Editing a minibinder against a Shinella Ada metal-binding domain-containing protein

The surface this binder covered was mostly loop, with arginines and lysines set among serines, prolines and a few hydrophobic side chains. It belonged to an Ada metal-binding domain-containing protein from Shinella, and the sequence here may be just one domain of it. All structures and outcomes below came from a structure prediction model, not from measurement, and real binding may differ.

Target: MDNQDDDRLWTALTERDKGQDGVYAVASSGIYCRFGCPSRPPLRKNVRFYAAAAEASDAGYRACKRCKPDQPAARICQVRSKPDRF

Starting binder, 68 residues: PSRREMARIIARAARRVRAGSWDRFYGRVERRVLREARARGLSEERFQILFYANEDLIERLYRELAAQ

In silico complex, binder last:
Amino acid sequence: MDNQDDDRLWTALTERDKGQDGVYAVASSGIYCRFGCPSRPPLRKNVRFYAAAAEASDAGYRACKRCKPDQPAARICQVRSKPDRF
Amino acid sequence: PSRREMARIIARAARRVRAGSWDRFYGRVERRVLREARARGLSEERFQILFYANEDLIERLYRELAAQ
Repeated sequence: MDNQDDDRLWTALTERDKGQDGVYAVASSGIYCRFGCPSRPPLRKNVRFYAAAAEASDAGYRACKRCKPDQPAARICQVRSKPDRF
Repeated sequence: PSRREMARIIARAARRVRAGSWDRFYGRVERRVLREARARGLSEERFQILFYANEDLIERLYRELAAQ
């Protein structure tokens, strides 16, 4: 059961699935990333999965400067368009 | 190579990169440095440890390029 969850999350990592919730942390570099990060995939043995960026940060990992998982990228600032003319 | 030696490799690679965006700059620097690391026989794990430890340097070099 737990191995299947890790397998799904690892697959999401390698496929760069931006829809996967949570983050992954890389023990060898000390960095955590959002799924979909364009950087090279880490070695699986070095990866830990967390439900949220805050959990990875509390564990001592720092945010990746490429994918910026500590920023609300999922909250796209929507500029409400003016209504079209009648 | 040590972390300091990796930093010198990164700085050398960055001087040869032209890019209009952070992601393109980062990727092109990474590709050049990976090529040299492989030529030196560096393992994938050692490359990732040393290269990603230098993210602050890579960002600073990009900012210097963008200021030109």

Each step edited the current lead, meaning the best binder so far, and was judged against it.

1. Glutamate 30 to alanine was paired with glutamate 45 to valine. Glu30, on helix 2, had formed a salt bridge with target Arg66, while Glu45, on helix 3, had engaged target Leu43, Lys45 and Asn46. The predicted effect was strongly negative, and the binder could not be placed reliably. Removing two acids that faced basic residues probably explained it.

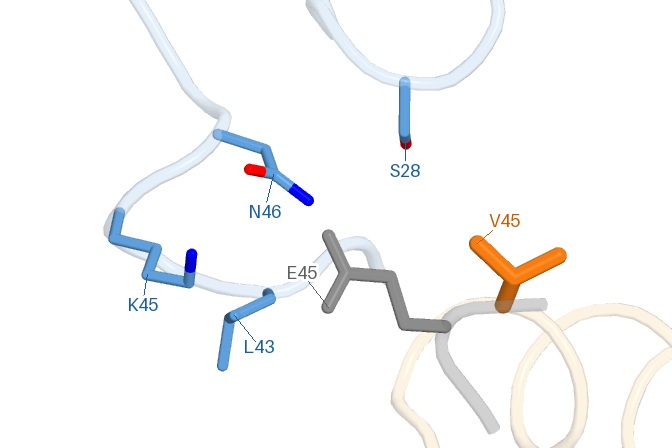
Glutamate 45 to valine beside target Leu43, Lys45 and Asn46, with the old side chain gray, the new one orange and target residues blue. Dashes in these pictures mark polar contacts in a single prediction; some don't hold up in repeat predictions, and the text doesn't count them.

2. Leucine 34 to glutamine and isoleucine 49 to serine changed residues resting against target Arg40 and Ser28, respectively. The predicted effect was neutral, and neither was kept. Gln34 still met Arg40, Ser49 hydrogen-bonded to the Ser28 backbone, and binder Tyr52 reached target Ser39, so polar replacements seemed tolerable here.

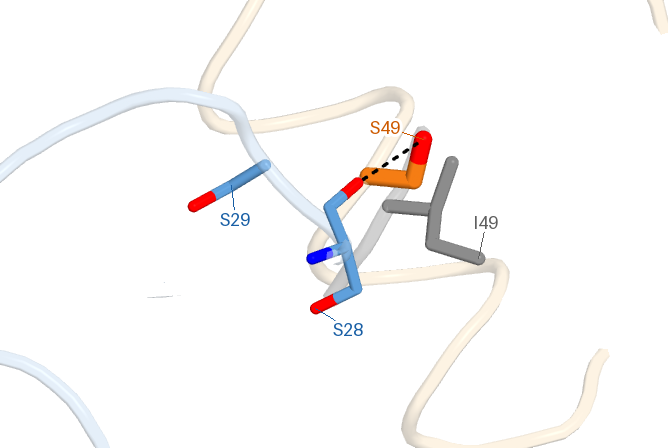
Isoleucine 49 to serine, near target Ser28 and Ser29.

3. Tyrosine 26 to methionine replaced a ring lying against target Arg66, and aspartate 56 to asparagine neutralized a salt-bridge partner of target Lys65. The predicted effect was negative. No dependable binding arrangement emerged, perhaps for want of the ring, the charge or both.

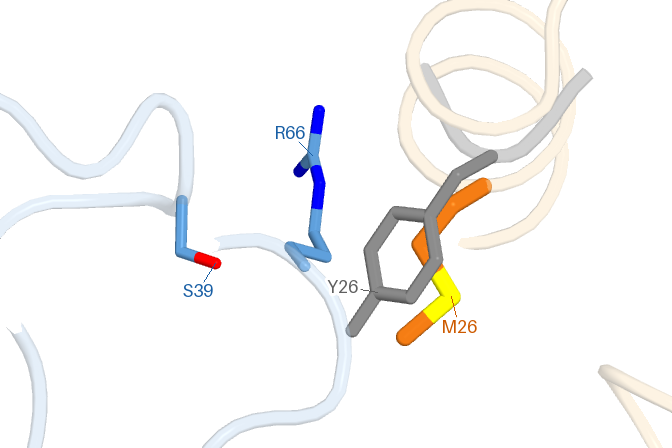
Tyrosine 26 to methionine, with target Ser39 and Arg66.

4. Leucine 34 to alanine and arginine 38 to leucine both altered helix 2 near target Arg40. Leu34 had touched it, and Arg38 had held a like charge close by. The predicted effect was positive, making this the current lead. Ala34 only grazed Arg40, Leu38 had no lasting contact, and binder Tyr52 met target Ser39. Relief of charge repulsion was a plausible cause, though the edits were not separated.

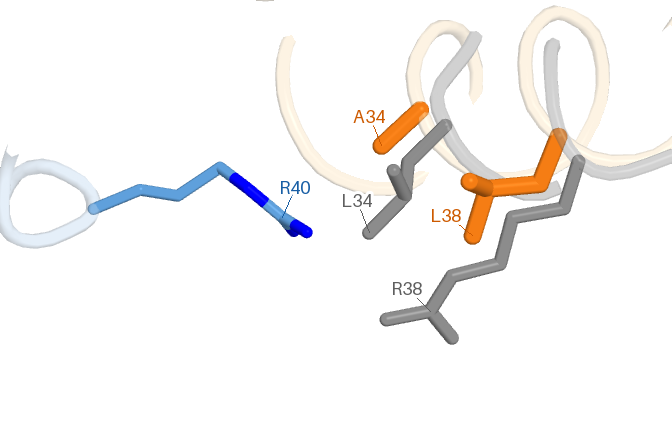
Leucine 34 to alanine and arginine 38 to leucine, around target Arg40.

5. Glutamate 30 to tryptophan came with phenylalanine 47 to aspartate. Both old residues had leaned on target Arg40, and Glu30 had also paired with target Arg66. A strongly negative predicted effect followed, with no trustworthy placement. The new acid apparently could not make up for the lost salt bridge and aromatic packing.

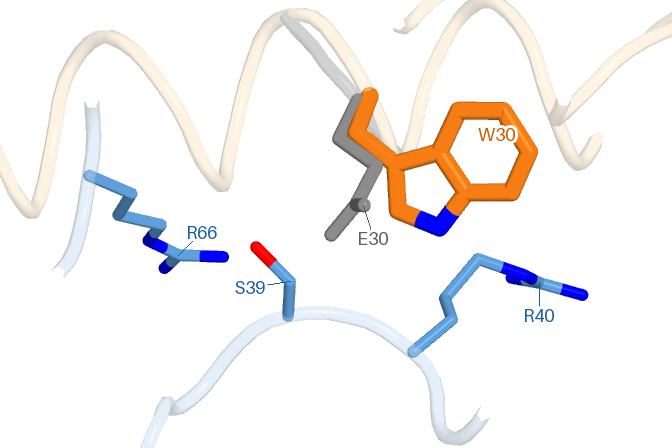
Glutamate 30 to tryptophan, overlaid on the earlier pose beside target Arg40 and Arg66.

6. Phenylalanine 47 to leucine and aspartate 56 to leucine replaced the ring on target Arg40 and an acid paired with target Lys65. The predicted effect was sharply negative. Leu47 still touched Arg40, but Leu56 found no steady partner, and binder Glu45 lost target Leu43 and Asn46. The missing salt bridge likely contributed.

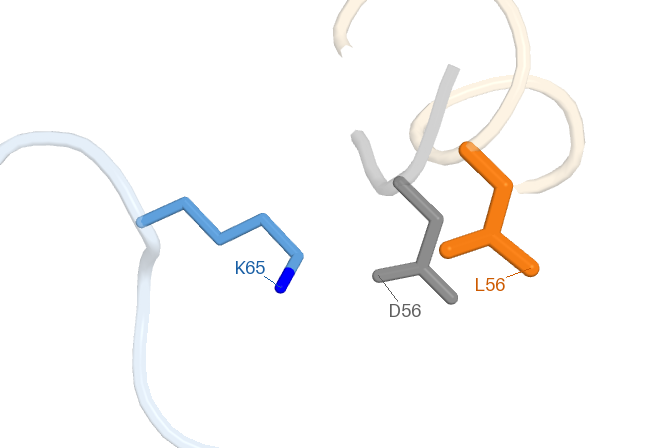
Aspartate 56 to leucine, with target Lys65.

7. Glutamate 55 to leucine and aspartate 56 to glutamine changed neighboring acids on helix 3. Glu55 had paired with target Arg62 and hydrogen-bonded to the backbone of target Lys65, whose charge Asp56 met. The predicted effect was strongly negative, leaving the binder's position uncertain. Neutral side chains presumably suited this basic loop poorly.

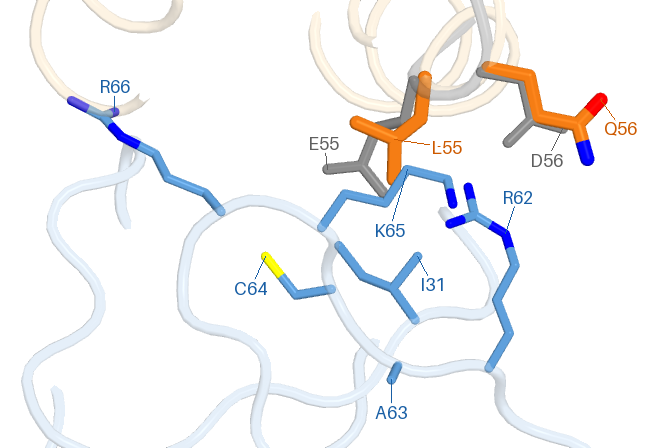
Glutamate 55 to leucine and aspartate 56 to glutamine, overlaid on the earlier pose near target Arg62 and Lys65.

8. Glutamate 44 to glutamine and aspartate 56 to asparagine turned the salt-bridge partners of target Arg40 and Lys65 into amides. Here too the predicted effect was very negative, without a reliable complex. Since amides nearly preserve the acids' shapes, charge was the likely cause.

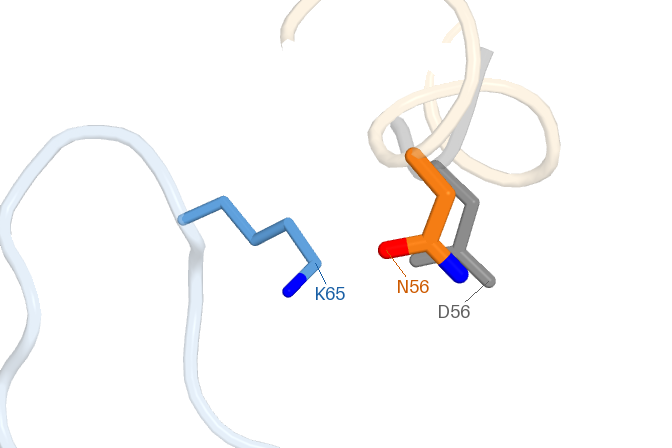
Aspartate 56 to asparagine, beside target Lys65.

9. Phenylalanine 51 to tryptophan and tyrosine 62 to tryptophan enlarged two helix 3 rings that had no consistent target contact. The predicted effect was strongly positive, and both edits entered the current lead. Neither tryptophan steadily touched the target. Elsewhere, binder Ala34, Tyr52 and Glu55 gained packing against target Arg40, Ser29 and Arg62, respectively, while Tyr52 left target Ser39 and the Arg40 backbone. The larger rings may have adjusted the binder's own packing, but contacts alone did not explain the gain.

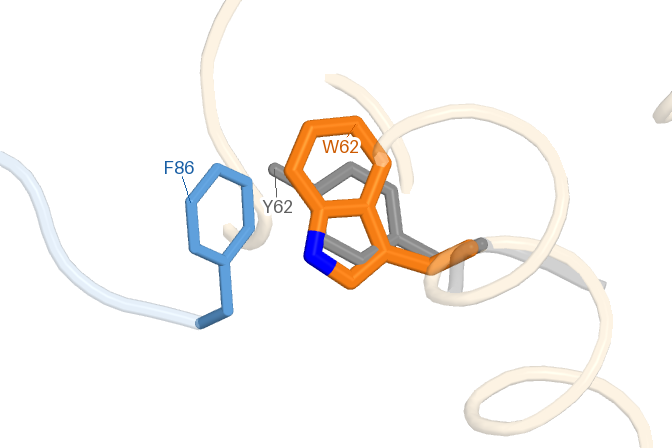
Tyrosine 62 to tryptophan, with target Phe86.

10. Alanine 34 to valine enlarged a residue touching target Arg40, and tryptophan 62 to tyrosine reverted one with no steady partner. With an essentially neutral predicted effect, the current lead stood. Val34 kept its contact, and binder Glu59, Tyr62 and Arg63 reached target Phe86. This hinted that Trp51 mattered more than Trp62 in step 9, although the valine clouded the comparison.

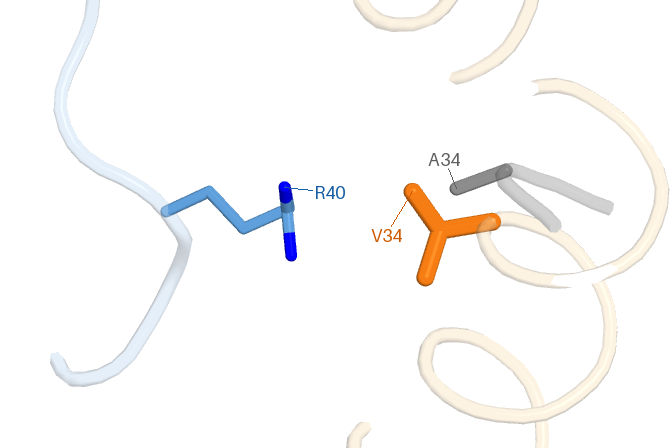
Alanine 34 to valine, next to target Arg40.

11. Tryptophan 22 to tyrosine accompanied glutamine 48 to valine. Trp22 had lain against target Lys65 and hydrogen-bonded to its backbone, while Gln48 had bonded to the backbone of target Pro41. The predicted effect was strongly negative. Tyr22 kept only the hydrogen bond, Val48 met target Ser29, and the binder shifted, shedding packing on target Arg40 and Leu43. Valine's side chain cannot hydrogen-bond and tyrosine's ring is smaller, so either could have loosened the fit.

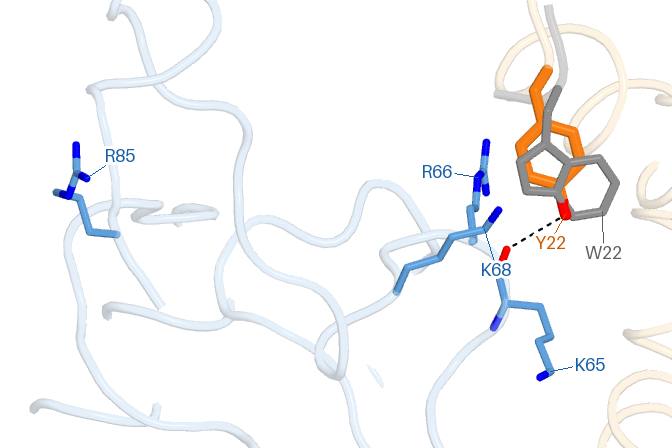
Tryptophan 22 to tyrosine, among target Lys65, Arg66 and Lys68.

12. Glutamate 45 to glycine was combined with tyrosine 52 to asparagine. Glu45 had engaged target Leu43, Lys45 and Asn46, and Tyr52 had covered target Ser29 and Ile31, with a backbone hydrogen bond to target Arg62. The predicted effect proved heavily negative. Asn52 retained its contacts and added a hydrogen bond to Ser29, but Gly45 merely brushed Leu43. Losing the acid, or glycine's tendency to weaken helices, may have contributed.

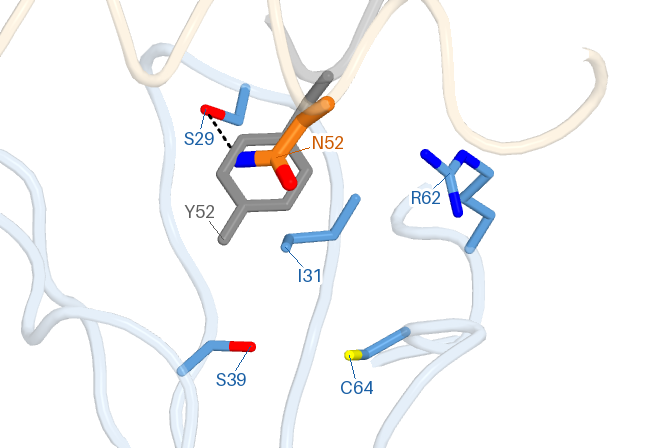
Tyrosine 52 to asparagine, near target Ser29, Ile31 and Arg62.

13. Tyrosine 52 to histidine changed the same ring over target Ser29 and Ile31, while glutamate 55 to glutamine altered the acid touching target Arg62 and Lys65. Again the predicted effect was strongly negative. His52 kept its contacts and hydrogen-bonded to Ser29, whereas Gln55 held Lys65 but lost Arg62. The broken salt bridge was one suspect, and reduced bulk at binder position 52 another.

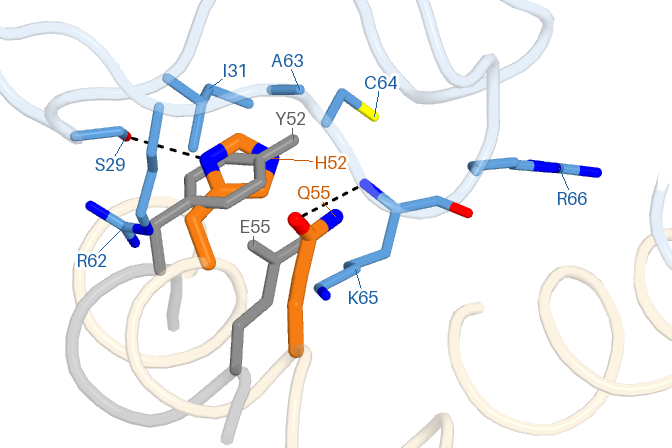
Tyrosine 52 to histidine and glutamate 55 to glutamine, with target Ser29, Ile31, Arg62 and Lys65.

14. Tyrosine 26 to arginine replaced the ring against target Arg66, and arginine 46 to methionine changed a residue with no regular contact. The pair had a large negative predicted effect. Arg26 still touched Arg66, but the binder moved, and its Glu30 lost the salt bridge there. Putting a positive charge beside arginine plausibly caused repulsion.

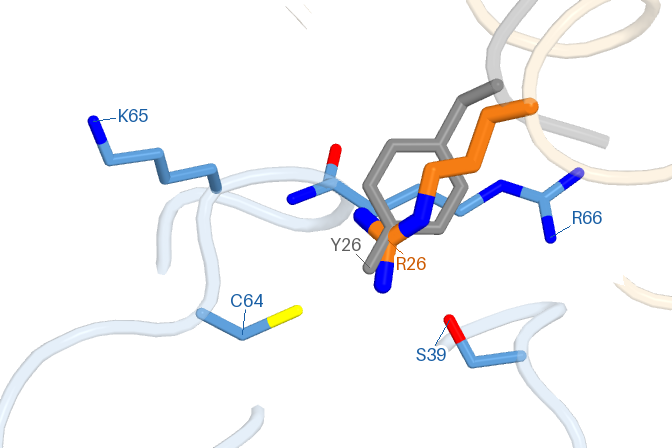
Tyrosine 26 to arginine, beside target Lys65 and Arg66.

15. Tyrosine 26 to phenylalanine took the hydroxyl off the ring on target Arg66, and leucine 38 to arginine reverted a residue grazing target Arg40. The predicted effect was strongly negative. Phe26 stayed on Arg66 and Arg38 made no stable contact, but binder Trp22 and Ala34 lost target Lys65 and Arg40, respectively. Renewed repulsion would fit step 4, though the hydroxyl might also have mattered.

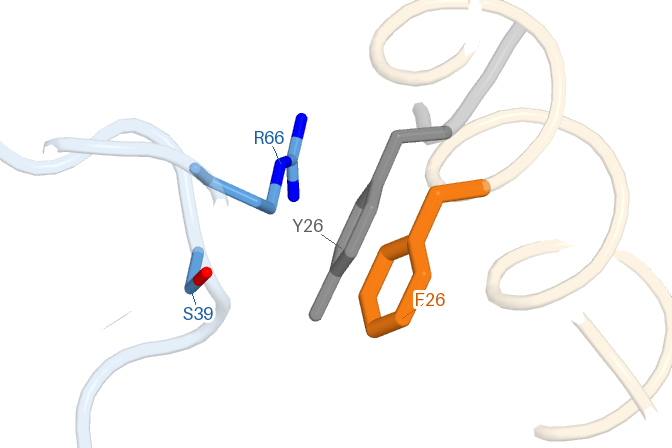
Tyrosine 26 to phenylalanine, with target Ser39 and Arg66.

16. Glutamate 30 to methionine and glutamate 55 to aspartate changed the salt-bridge partners of target Arg66 and Arg62, respectively. The predicted effect was steeply negative, with no credible placement. One charge was gone, and the shorter acid may not have reached its partner.

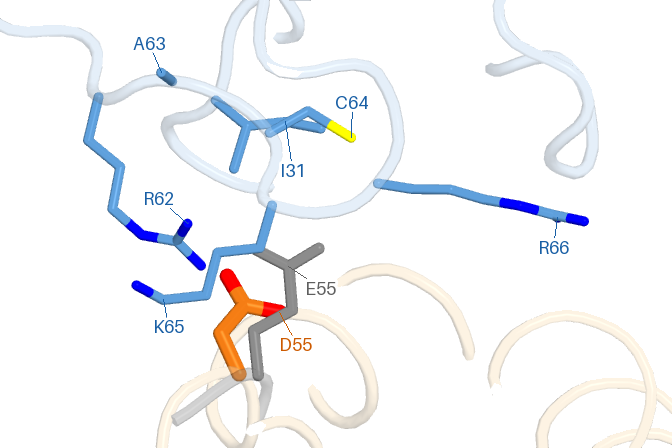
Glutamate 55 to aspartate, overlaid on the earlier pose near target Arg62 and Lys65.

17. Glutamate 30 to tryptophan returned, now with alanine 66 to tyrosine. Glu30 had spanned target Arg40 and Arg66, whereas binder Ala66 had no steady contact. The predicted effect was strongly negative, and the binding mode was unresolved. The resemblance to step 5 pointed toward the shared edit.

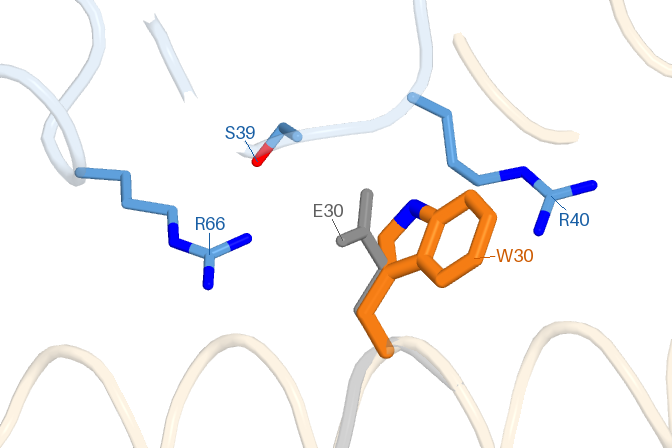
Glutamate 30 to tryptophan, overlaid on the earlier pose with target Ser39, Arg40 and Arg66.

18. Glutamate 30 to histidine replaced that same partner of target Arg40 and Arg66, and tryptophan 62 to methionine changed a residue without lasting contact. A strongly negative predicted effect resulted, with no reliable pose. Histidine offers no negative charge, so it probably could not stand in for glutamate.

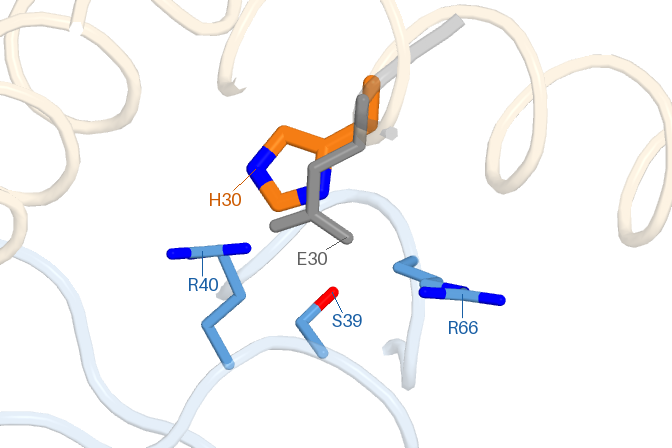
Glutamate 30 to histidine, near target Arg40 and Arg66.

The best design overall came from step 9 and was predicted to be far better than the start. It carried leucine 34 to alanine, arginine 38 to leucine, phenylalanine 51 to tryptophan and tyrosine 62 to tryptophan, and its interface was modelled with confidence.

Final binder: PSRREMARIIARAARRVRAGSWDRFYGRVERRVAREALARGLSEERFQILWYANEDLIERLWRELAAQ

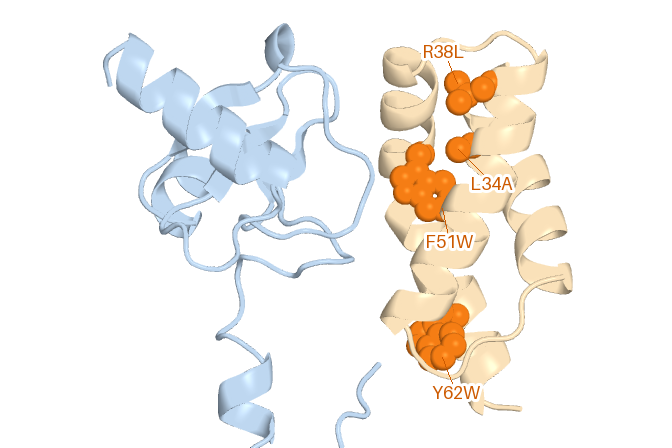
The final complex, with the target pale blue, the binder pale orange and side chains that differ from the start as orange spheres.

Because edits came in pairs, lessons about single positions remained inferences. Above all, the predictions favored binder acids facing the target's basic residues: Asp23 and Glu30 at Arg66, Glu44 at Arg40, Glu45 at Lys45, Glu55 at Arg62, and Asp56 and Glu59 at Lys65. Asp23 and Glu59 were never edited, but every step replacing one of the others had a negative predicted effect.

Around those acids, the predictions favored keeping the binder's aromatic Trp22, Tyr26, Phe47 and Tyr52 for packing and Gln48 for its hydrogen bond to the target backbone, probably with tryptophan at position 51. Binder positions 34 and 49 looked more forgiving. The things to avoid were neutralizing the interface acids, shrinking the contacting rings, and placing positive charge at binder position 26 or 38, close to the target's arginines.